Researcher: The target is the Zona occludens toxin N-terminal domain-containing protein from Sphingobacterium.

Target sequence: MKRILIIGPMGSGKTRKIKEMMSGEKNVKYMDPRLPIYYVVKKTNPKWVVLDDMDLKWLEHHMMHVNRFPRINMLFAYQGTLKELPSWVRFWDWDKIIDMSNGMTYEKDIIGEGKTESNTTF

Starting nanobody, numbered sequentially: QVQLQESGGGLVQAGGSLRLSCAASGNLSNLRGMGWYRQAPGKERELVAGITRGGLKMYADSVKGRFTISRDNAKNTVYLQMNSLKPEDTAVYYCAVVITGPRNPADAREYWGQGTQVTVSS

The predicted pose of the binder on its target:
């Protein structure tokens, strides 16, 4: 399963980017992050859950509960910049970060998904 | 208790290069990422470059294309290759590691090195 973070200020194009990324996906559920999503997700069993327009409080909340969704891909959209985030959020084991703001640039290793120059994790 | 050993700082002419190293030792259970921050006089400490456990790299836009972060997971060491140095890169550079709690990732601690001076003369 995938954990994707999209960040940027209002009007940065996050919603258009989300729709572009999801255009080839089936069974995508867009949900209000302020609602108790576990029950709805359990009933509908989506492939993707999109949590758009989160502040830090709701981003951290859903990150702490992702283990309730072990087979569901999740896309988290945060209004702000990566620099403003607590270190546990910034260095979380994201599969991808898409930064629609000016401030930080992101790269993945070409050797493998989530891997570094060696195959040993921290 | 975590120990960080930084090296590689110094004085260099504009356009030159330096390579910083940061070796982490001690209790590194649940190490989630390592990064380089810098602080110039009169300015706030800022994230310069970071790397997650999964190999996702991040860079401040001010250093994009000039600085490269890499790691050696076997040694728990991160490197910052700094090319095309400018006088505005002059700062104390700090290594930091993020270690999370074993069952709660939000229970994270940051451990900091003592810093290494980088001075870029014109």
């Amino acid at each position: 399963m995938k954990r994707i973070l999209i960040i940027g200020p209002m009007g940065s194009g996050k919603t258009r980017k989300i729709k572009e990324m999801m255009s080839g996906e089936k069974n995508v559920k867009y949900m209000d992050p302020r609602l108790p999503i576990y029950y709805v997700v359990k009933k509908t069993n989506p492939k993707w859950v999109v949590l758009d327009d989160m502040d830090l409080k709701w981003l951290e909340h859903h990150m702490m509960h992702v283990n309730r969704f072990p087979r569901i891909n999740m896309l988290f959209a945060y209004q702000g910049t990566l620099k403003e985030l607590p270190s546990w959020v910034r260095f979380w084991d994201w599969d991808k970060i898409i930064d629609m703001s000016n401030g930080m640039t992101y790269e993945k290793d070409i050797i493998g998904e989530g891997k570094t120059e060696s195959n040993t994790t921290f | 208790q975590v120990q960080l050993q930084e090296s590689g700082g110094g004085l260099v002419q504009a356009g030159g290069s330096l390579r910083l190293s940061c070796a982490a030792s001690g209790n590194l259970s649940n190490l989630r990422g390592m990064g380089w921050y810098r602080q110039a006089p009169g300015k706030e400490r800022e994230l310069v470059a970071g790397i997650t456990r999964g190999g996702l790299k991040m860079y401040a836009d001010s250093v994009k294309g000039r600085f490269t972060i890499s790691r050696d997971n076997a040694k728990n060491t991160v490197y910052l290759q700094m090319n095309s140095l400018k006088p505005e890169d002059t700062a104390v550079y700090y290594c930091a590691v993020v270690i999370t709690g074993p069952r709660n990732p939000a229970d994270a601690r940051e451990y900091w090195g003592q810093g290494t001076q980088v001075t870029v003369s014109s």

Modeller: All structures and binding outcomes here are predicted from modelled complexes, not measured.

Researcher: What happens when the binder has phenylalanine in place of Leu31, arginine for Gly54, tyrosine for Leu56 and phenylalanine for Tyr59?

Modeller: That mutant ranks worse. In CDR1, Phe31 loses leucine's contact with target Phe122. In CDR2, Arg54 touches target Asp93 without glycine's backbone hydrogen bond, while positions 56 and 59 let go of target Ile97 and Glu107. The starting nanobody remains the working design.

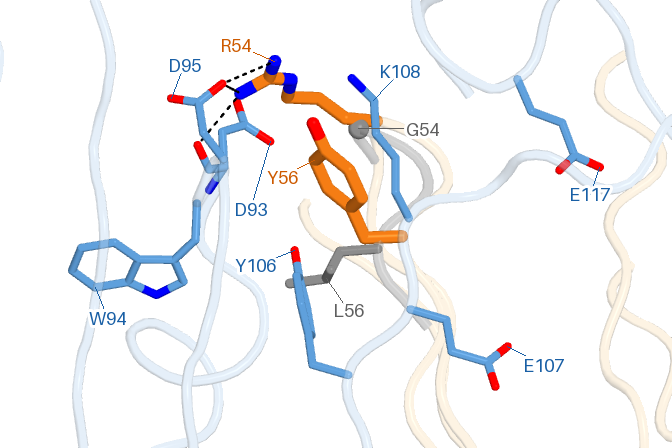
Binder Leu56 to tyrosine and Gly54 to arginine near target Asp93, Tyr106 and Lys108, with old side chains gray, new ones orange and target residues blue. In every panel, a dashed line is a polar contact in that particular model; the discussion ignores those that don't recur across predictions.

Researcher: How about tyrosine in place of Arg53, aspartate for Met58, phenylalanine for Val98 and threonine for Glu110?

Modeller: A large predicted loss, with no reliable binding arrangement. Met58 lies against target Arg90, Phe91, Met104 and Tyr106, a largely nonpolar patch where burying aspartate could be costly. In CDR3, Glu110's hydrogen bond to target Ser87 is also at risk.

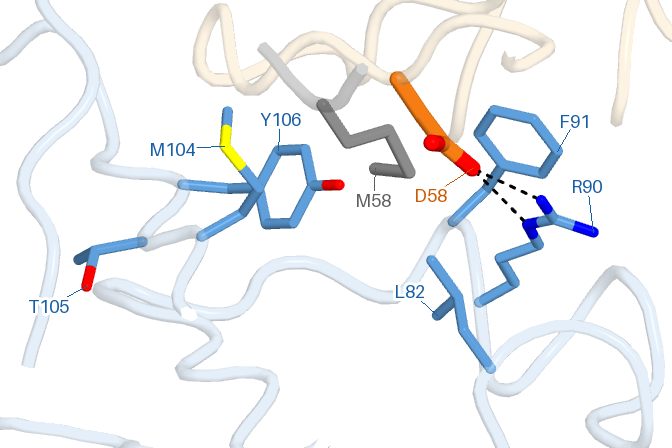
Binder Met58 to aspartate, among target Arg90, Phe91, Met104 and Tyr106.

Researcher: And tryptophan in place of Leu31, serine for Arg53, glutamate for Leu56 and tyrosine for Lys57?

Modeller: Predicted binding is far weaker, and the binder's placement is uncertain. Tyrosine cannot reproduce Lys57's salt bridge to target Asp109, and glutamate brings charge where Leu56 meets target Ile97. Either might contribute.

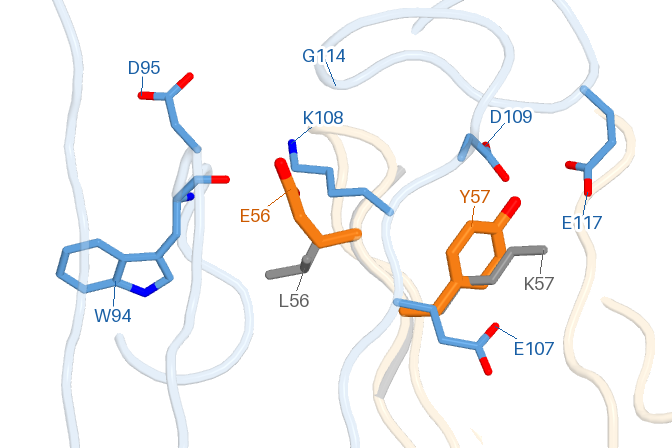
Binder Lys57 to tyrosine and Leu56 to glutamate, overlaid on the working design's pose near target Glu107, Lys108 and Asp109.

Researcher: What about tyrosine in place of Gly33, phenylalanine for Tyr59, and valine for both Pro105 and Ala106?

Modeller: These are expected to hurt badly. Tyr33 presses against target Phe91, which glycine only grazes, and both CDR3 valines touch target Trp88. But the binder shifts, losing position 59's backbone bond to target Thr105 and framework Tyr37's hydrogen bond to target Arg90. Added bulk may displace it.

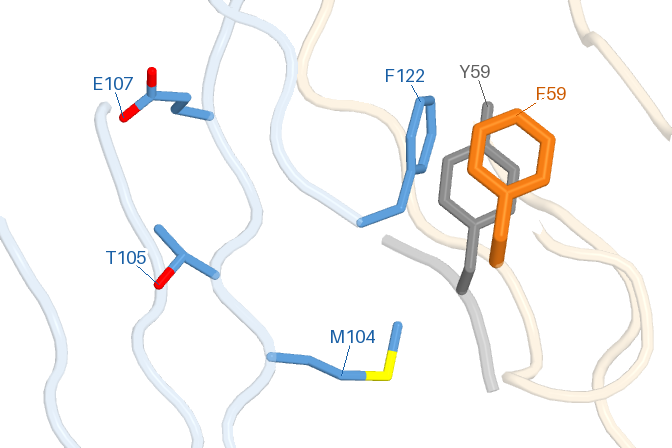
Binder Tyr59 to phenylalanine, near target Met104, Thr105 and Glu107.

Researcher: Suppose CDR2 has valine in place of Ile51, leucine for Thr52, glutamine for Leu56 and aspartate for Lys57?

Modeller: It ranks far worse, with no dependable pose. Aspartate reverses a charge facing target Glu107 and Asp109, so repulsion is plausible. Leucine may also crowd target Phe91, where Thr52 rests.

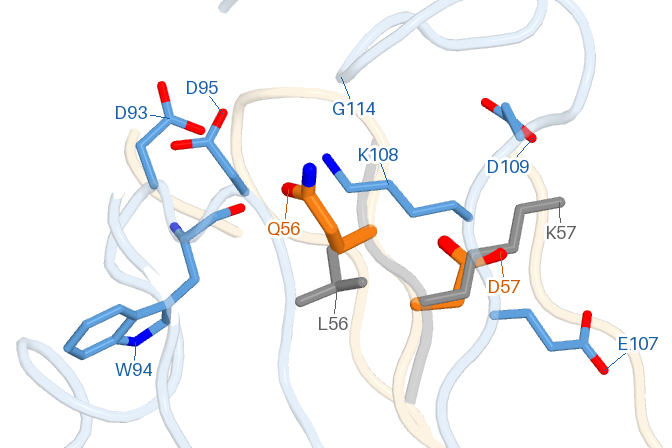
Binder Leu56 to glutamine and Lys57 to aspartate, overlaid on the working design's pose near target Glu107, Lys108 and Asp109.

Researcher: And proline in place of Leu31, aspartate for Ile51, histidine for Arg53 and valine for Leu56?

Modeller: Predicted affinity is much lower. Pro31, His53 and Val56 give up target Phe122, Thr121 and Ile97, respectively, and binder Lys57 loses its backbone bond to target Glu107. Ile51 scarcely reaches the target, so aspartate there may instead disturb the nanobody's own core.

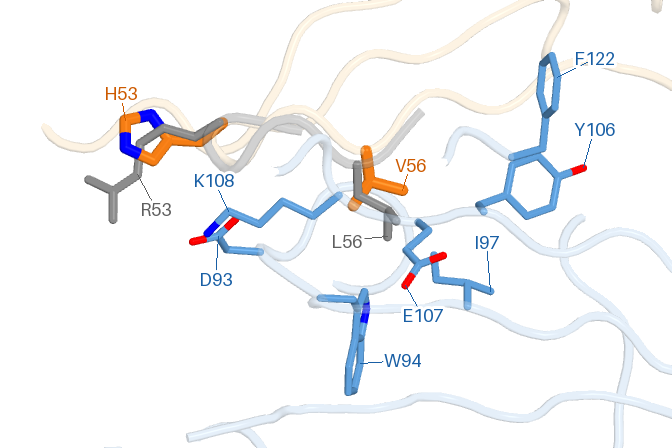
Binder Leu56 to valine and Arg53 to histidine, near target Asp93, Ile97, Tyr106 and Lys108.

Researcher: What does lysine in place of Gly33 do, together with valine for Glu110?

Modeller: The pair brings a large predicted loss, and no convincing complex emerges. Lysine may lack room beside target Phe91, while valine's side chain cannot hydrogen-bond to target Ser87 as glutamate's does.

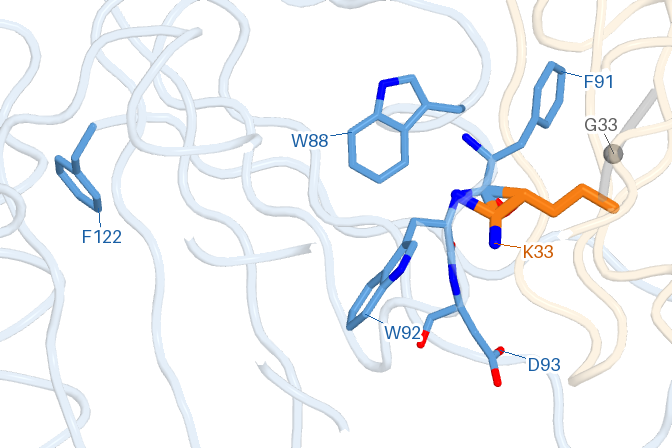
Binder Gly33 to lysine, near target Trp88, Phe91 and Trp92.

Researcher: How does phenylalanine in place of Thr52 fare, with threonine for Gly54?

Modeller: Predicted binding is much weaker, with the pose unresolved. A ring may not fit between this loop and target Phe91. Branched threonine could also strain the turn where Gly54's backbone bonds to target Asp93.

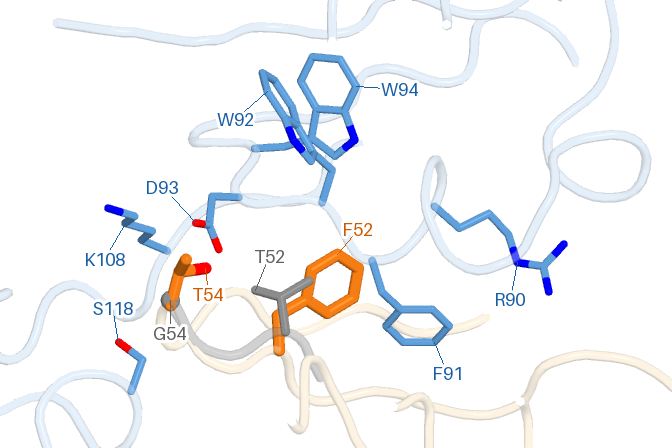
Binder Thr52 to phenylalanine and Gly54 to threonine, near target Phe91, Trp92 and Asp93.

Researcher: What about tyrosine in place of Arg53 and glutamate for Gly55?

Modeller: The ranking is about level. Tyr53 loses arginine's contact with target Thr121, and Glu55 sits near the like charge of target Asp109. As the binder shifts, its Leu56 gains target Trp94, Lys96 and Tyr106, perhaps compensating. The starting nanobody is still the working design.

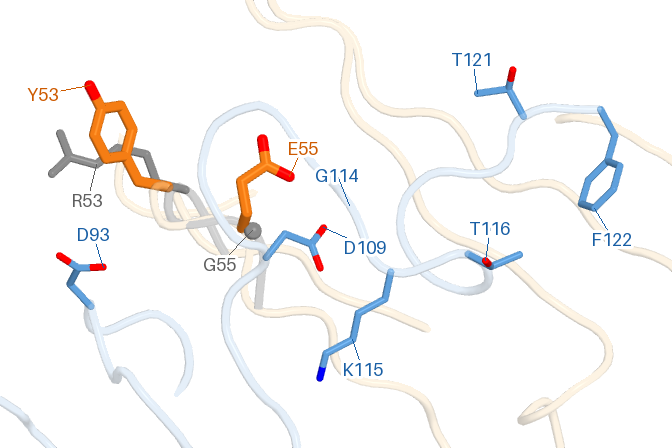
Binder Gly55 to glutamate and Arg53 to tyrosine, near target Asp109, Thr121 and Phe122.

Researcher: And lysine in place of Tyr59, with arginine for Pro102?

Modeller: This is a predicted gain, and it becomes the working design. Position 59 trades its backbone bond to target Thr105 and contact with target Glu107 for a backbone bond to target Tyr106. Binder Leu56 gains target Trp94, Lys96 and Tyr106, although binder Lys57 loses its backbone bond. Position 102, in CDR3, makes no lasting contact before or after. The contacts don't clearly explain the gain, and neither substitution is isolated.

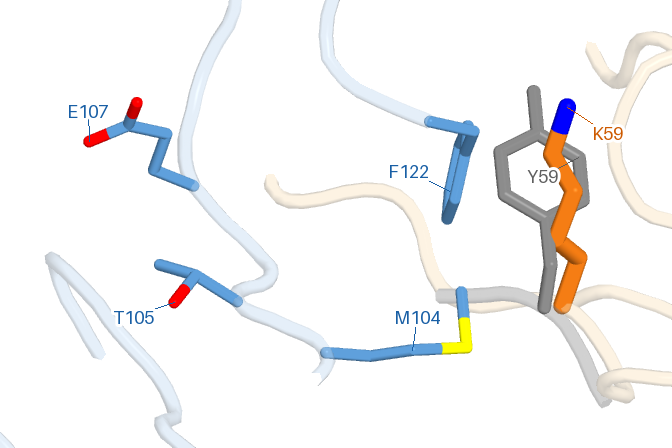
Binder Tyr59 to lysine, near target Met104, Thr105 and Glu107.

Researcher: On that design, what about tryptophan in place of Arg32, valine for Met58, histidine for Val98 and leucine for Pro105?

Modeller: It ranks far worse and has no trustworthy pose. Tryptophan removes Arg32's salt bridge from CDR1 to target Asp93. Valine may be too short to fill Met58's site, and histidine may fit poorly where Val98 meets target Ser87 and Phe91.

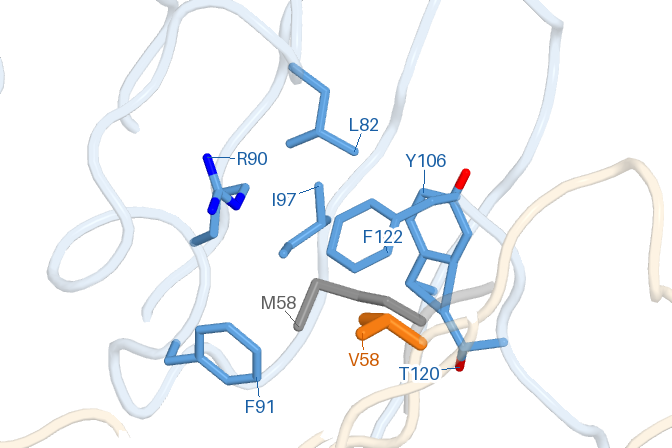
Binder Met58 to valine, among target Leu82, Arg90, Phe91 and Tyr106.

Researcher: How about asparagine in place of Leu56, leucine for Met58, asparagine for Gly101 and proline for Ala106?

Modeller: Predicted affinity is higher, so this mutant becomes the working design. Where Leu56 offers only close packing, Asn56 hydrogen-bonds to target Asp93, Tyr106 and the backbone of Asp109. An amide can both donate and accept, which suits these polar groups. Leu58 stays against target Arg90, Phe91 and Tyr106. Pro106 extends alanine's contact with target Trp88 to Glu60 and Met64, and may stiffen CDR3. Position 101 still has no steady contact. The pose shifts, bringing binder Arg32 against target Phe91 and Trp92. No single substitution can take the credit.

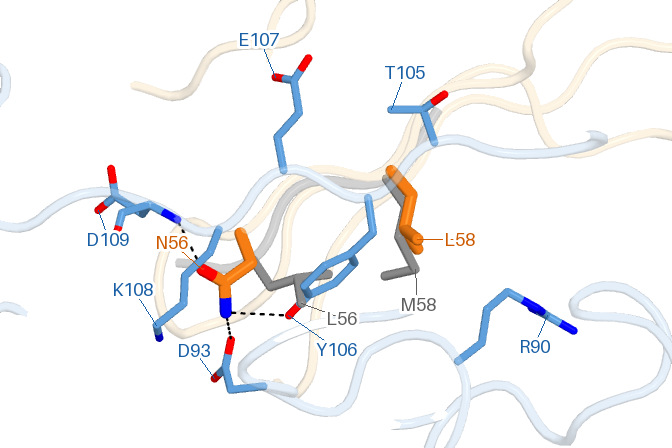
Binder Leu56 to asparagine and Met58 to leucine, near target Arg90, Asp93, Tyr106 and Asp109.

Researcher: What if leucine returns in place of Asn56, with threonine for Pro106?

Modeller: That is expected to hurt. Leucine touches target Lys96 and Ile97 but lacks asparagine's hydrogen bonds, and Thr106 no longer reaches target Glu60. The binder shifts, and its Arg32 loses the salt bridge to target Asp93. This suggests that Asn56, Pro106 or both matter, and both stay.

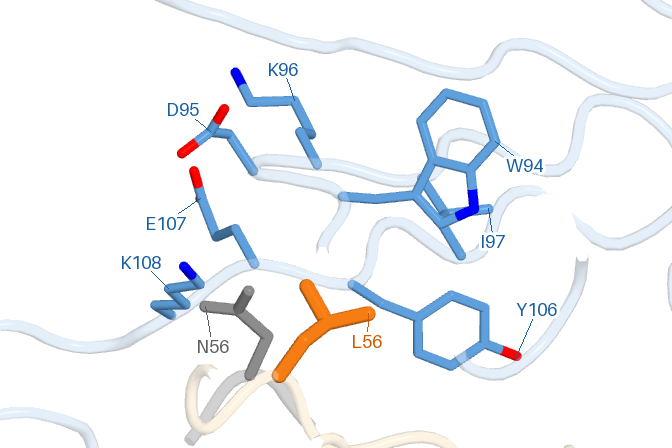
Binder Asn56 to leucine, near target Lys96, Ile97, Tyr106 and Glu107.

Researcher: And lysine in place of Arg53, serine for Gly54, tyrosine for Gly55 and aspartate for Asn104?

Modeller: Predicted binding is weaker, despite new contacts. Ser54 adds a hydrogen bond to target Asp93, Tyr55 reaches target Asp109, Glu113 and Gly114, and Asp104 meets target Met64. Position 53 stays peripheral. However, binder Arg32 loses its bonds to target Asp93 and the Phe91 backbone, which may outweigh those additions.

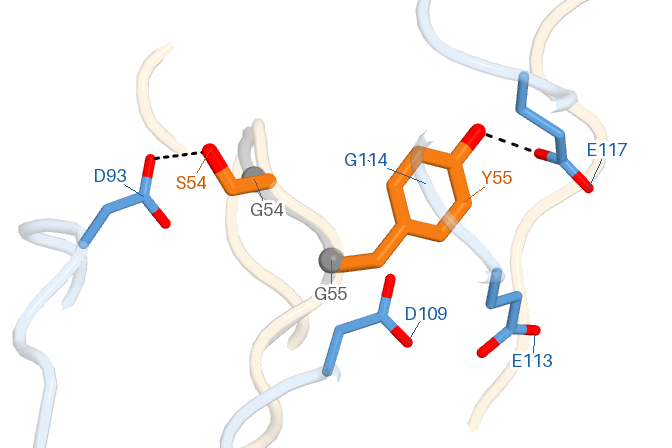
Binder Gly55 to tyrosine and Gly54 to serine, near target Asp93, Asp109 and Glu113.

Researcher: What about valine in place of both Gly35 and Ile51?

Modeller: It ranks worse. Val35, in CDR1, meets target Phe91 more fully than glycine does, while position 51 still only brushes it. Binder Arg32, Ala60 and Pro105 lose target Trp92, Met104 and Met64, respectively. New polar bonds form too, so the contacts leave the cause unclear.

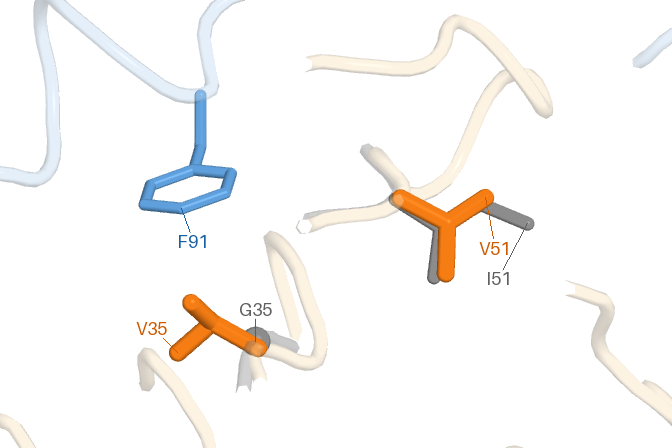
Binder Gly35 and Ile51 to valine, beside target Phe91.

Researcher: Which design is best overall?

Modeller: The one carrying Asn56, Leu58, Lys59, Asn101, Arg102 and Pro106. It ranks far better than the start, and its interface is confidently predicted.

Its sequence is: QVQLQESGGGLVQAGGSLRLSCAASGNLSNLRGMGWYRQAPGKERELVAGITRGGNKLKADSVKGRFTISRDNAKNTVYLQMNSLKPEDTAVYYCAVVITNRRNPPDAREYWGQGTQVTVSS

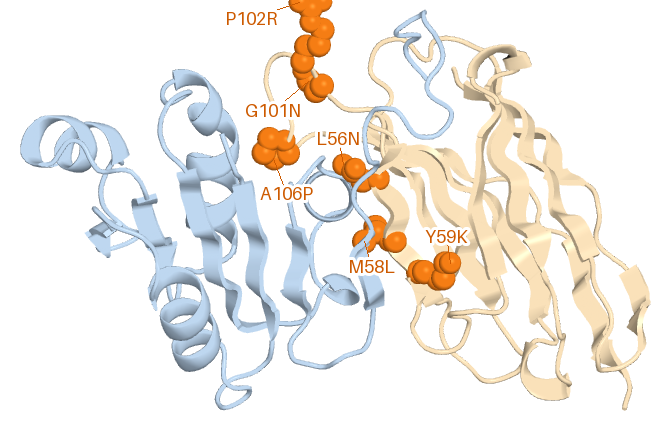
The final complex, with the target pale blue, the binder pale orange and side chains that differ from the start as orange spheres.

Researcher: What does this target want from a binder?

Modeller: The predictions favor compact side chains around target Phe91: binder Thr52, Val98 and a nonpolar leucine or methionine at 58. Around target Asp93, they favor binder Arg32's positive charge, Gly54's backbone and Asn56's amide. Binder Lys57, Lys59 and Asp61 pair through their backbones with target Glu107, Thr105 and Gly103. In CDR3, prolines 105 and 106 cover target Met64 and Trp88, and Glu110 hydrogen-bonds to target Ser87. The framework adds Tyr37's hydrogen bond to target Arg90 and Glu44's salt bridge to target Lys83.

They disfavor bulk at binder positions 33, 35, 52 and 98, acidic residues at 57 and 58, and new contacts that cost Arg32 its bonds. Every mutant combines substitutions, so these preferences remain inferences.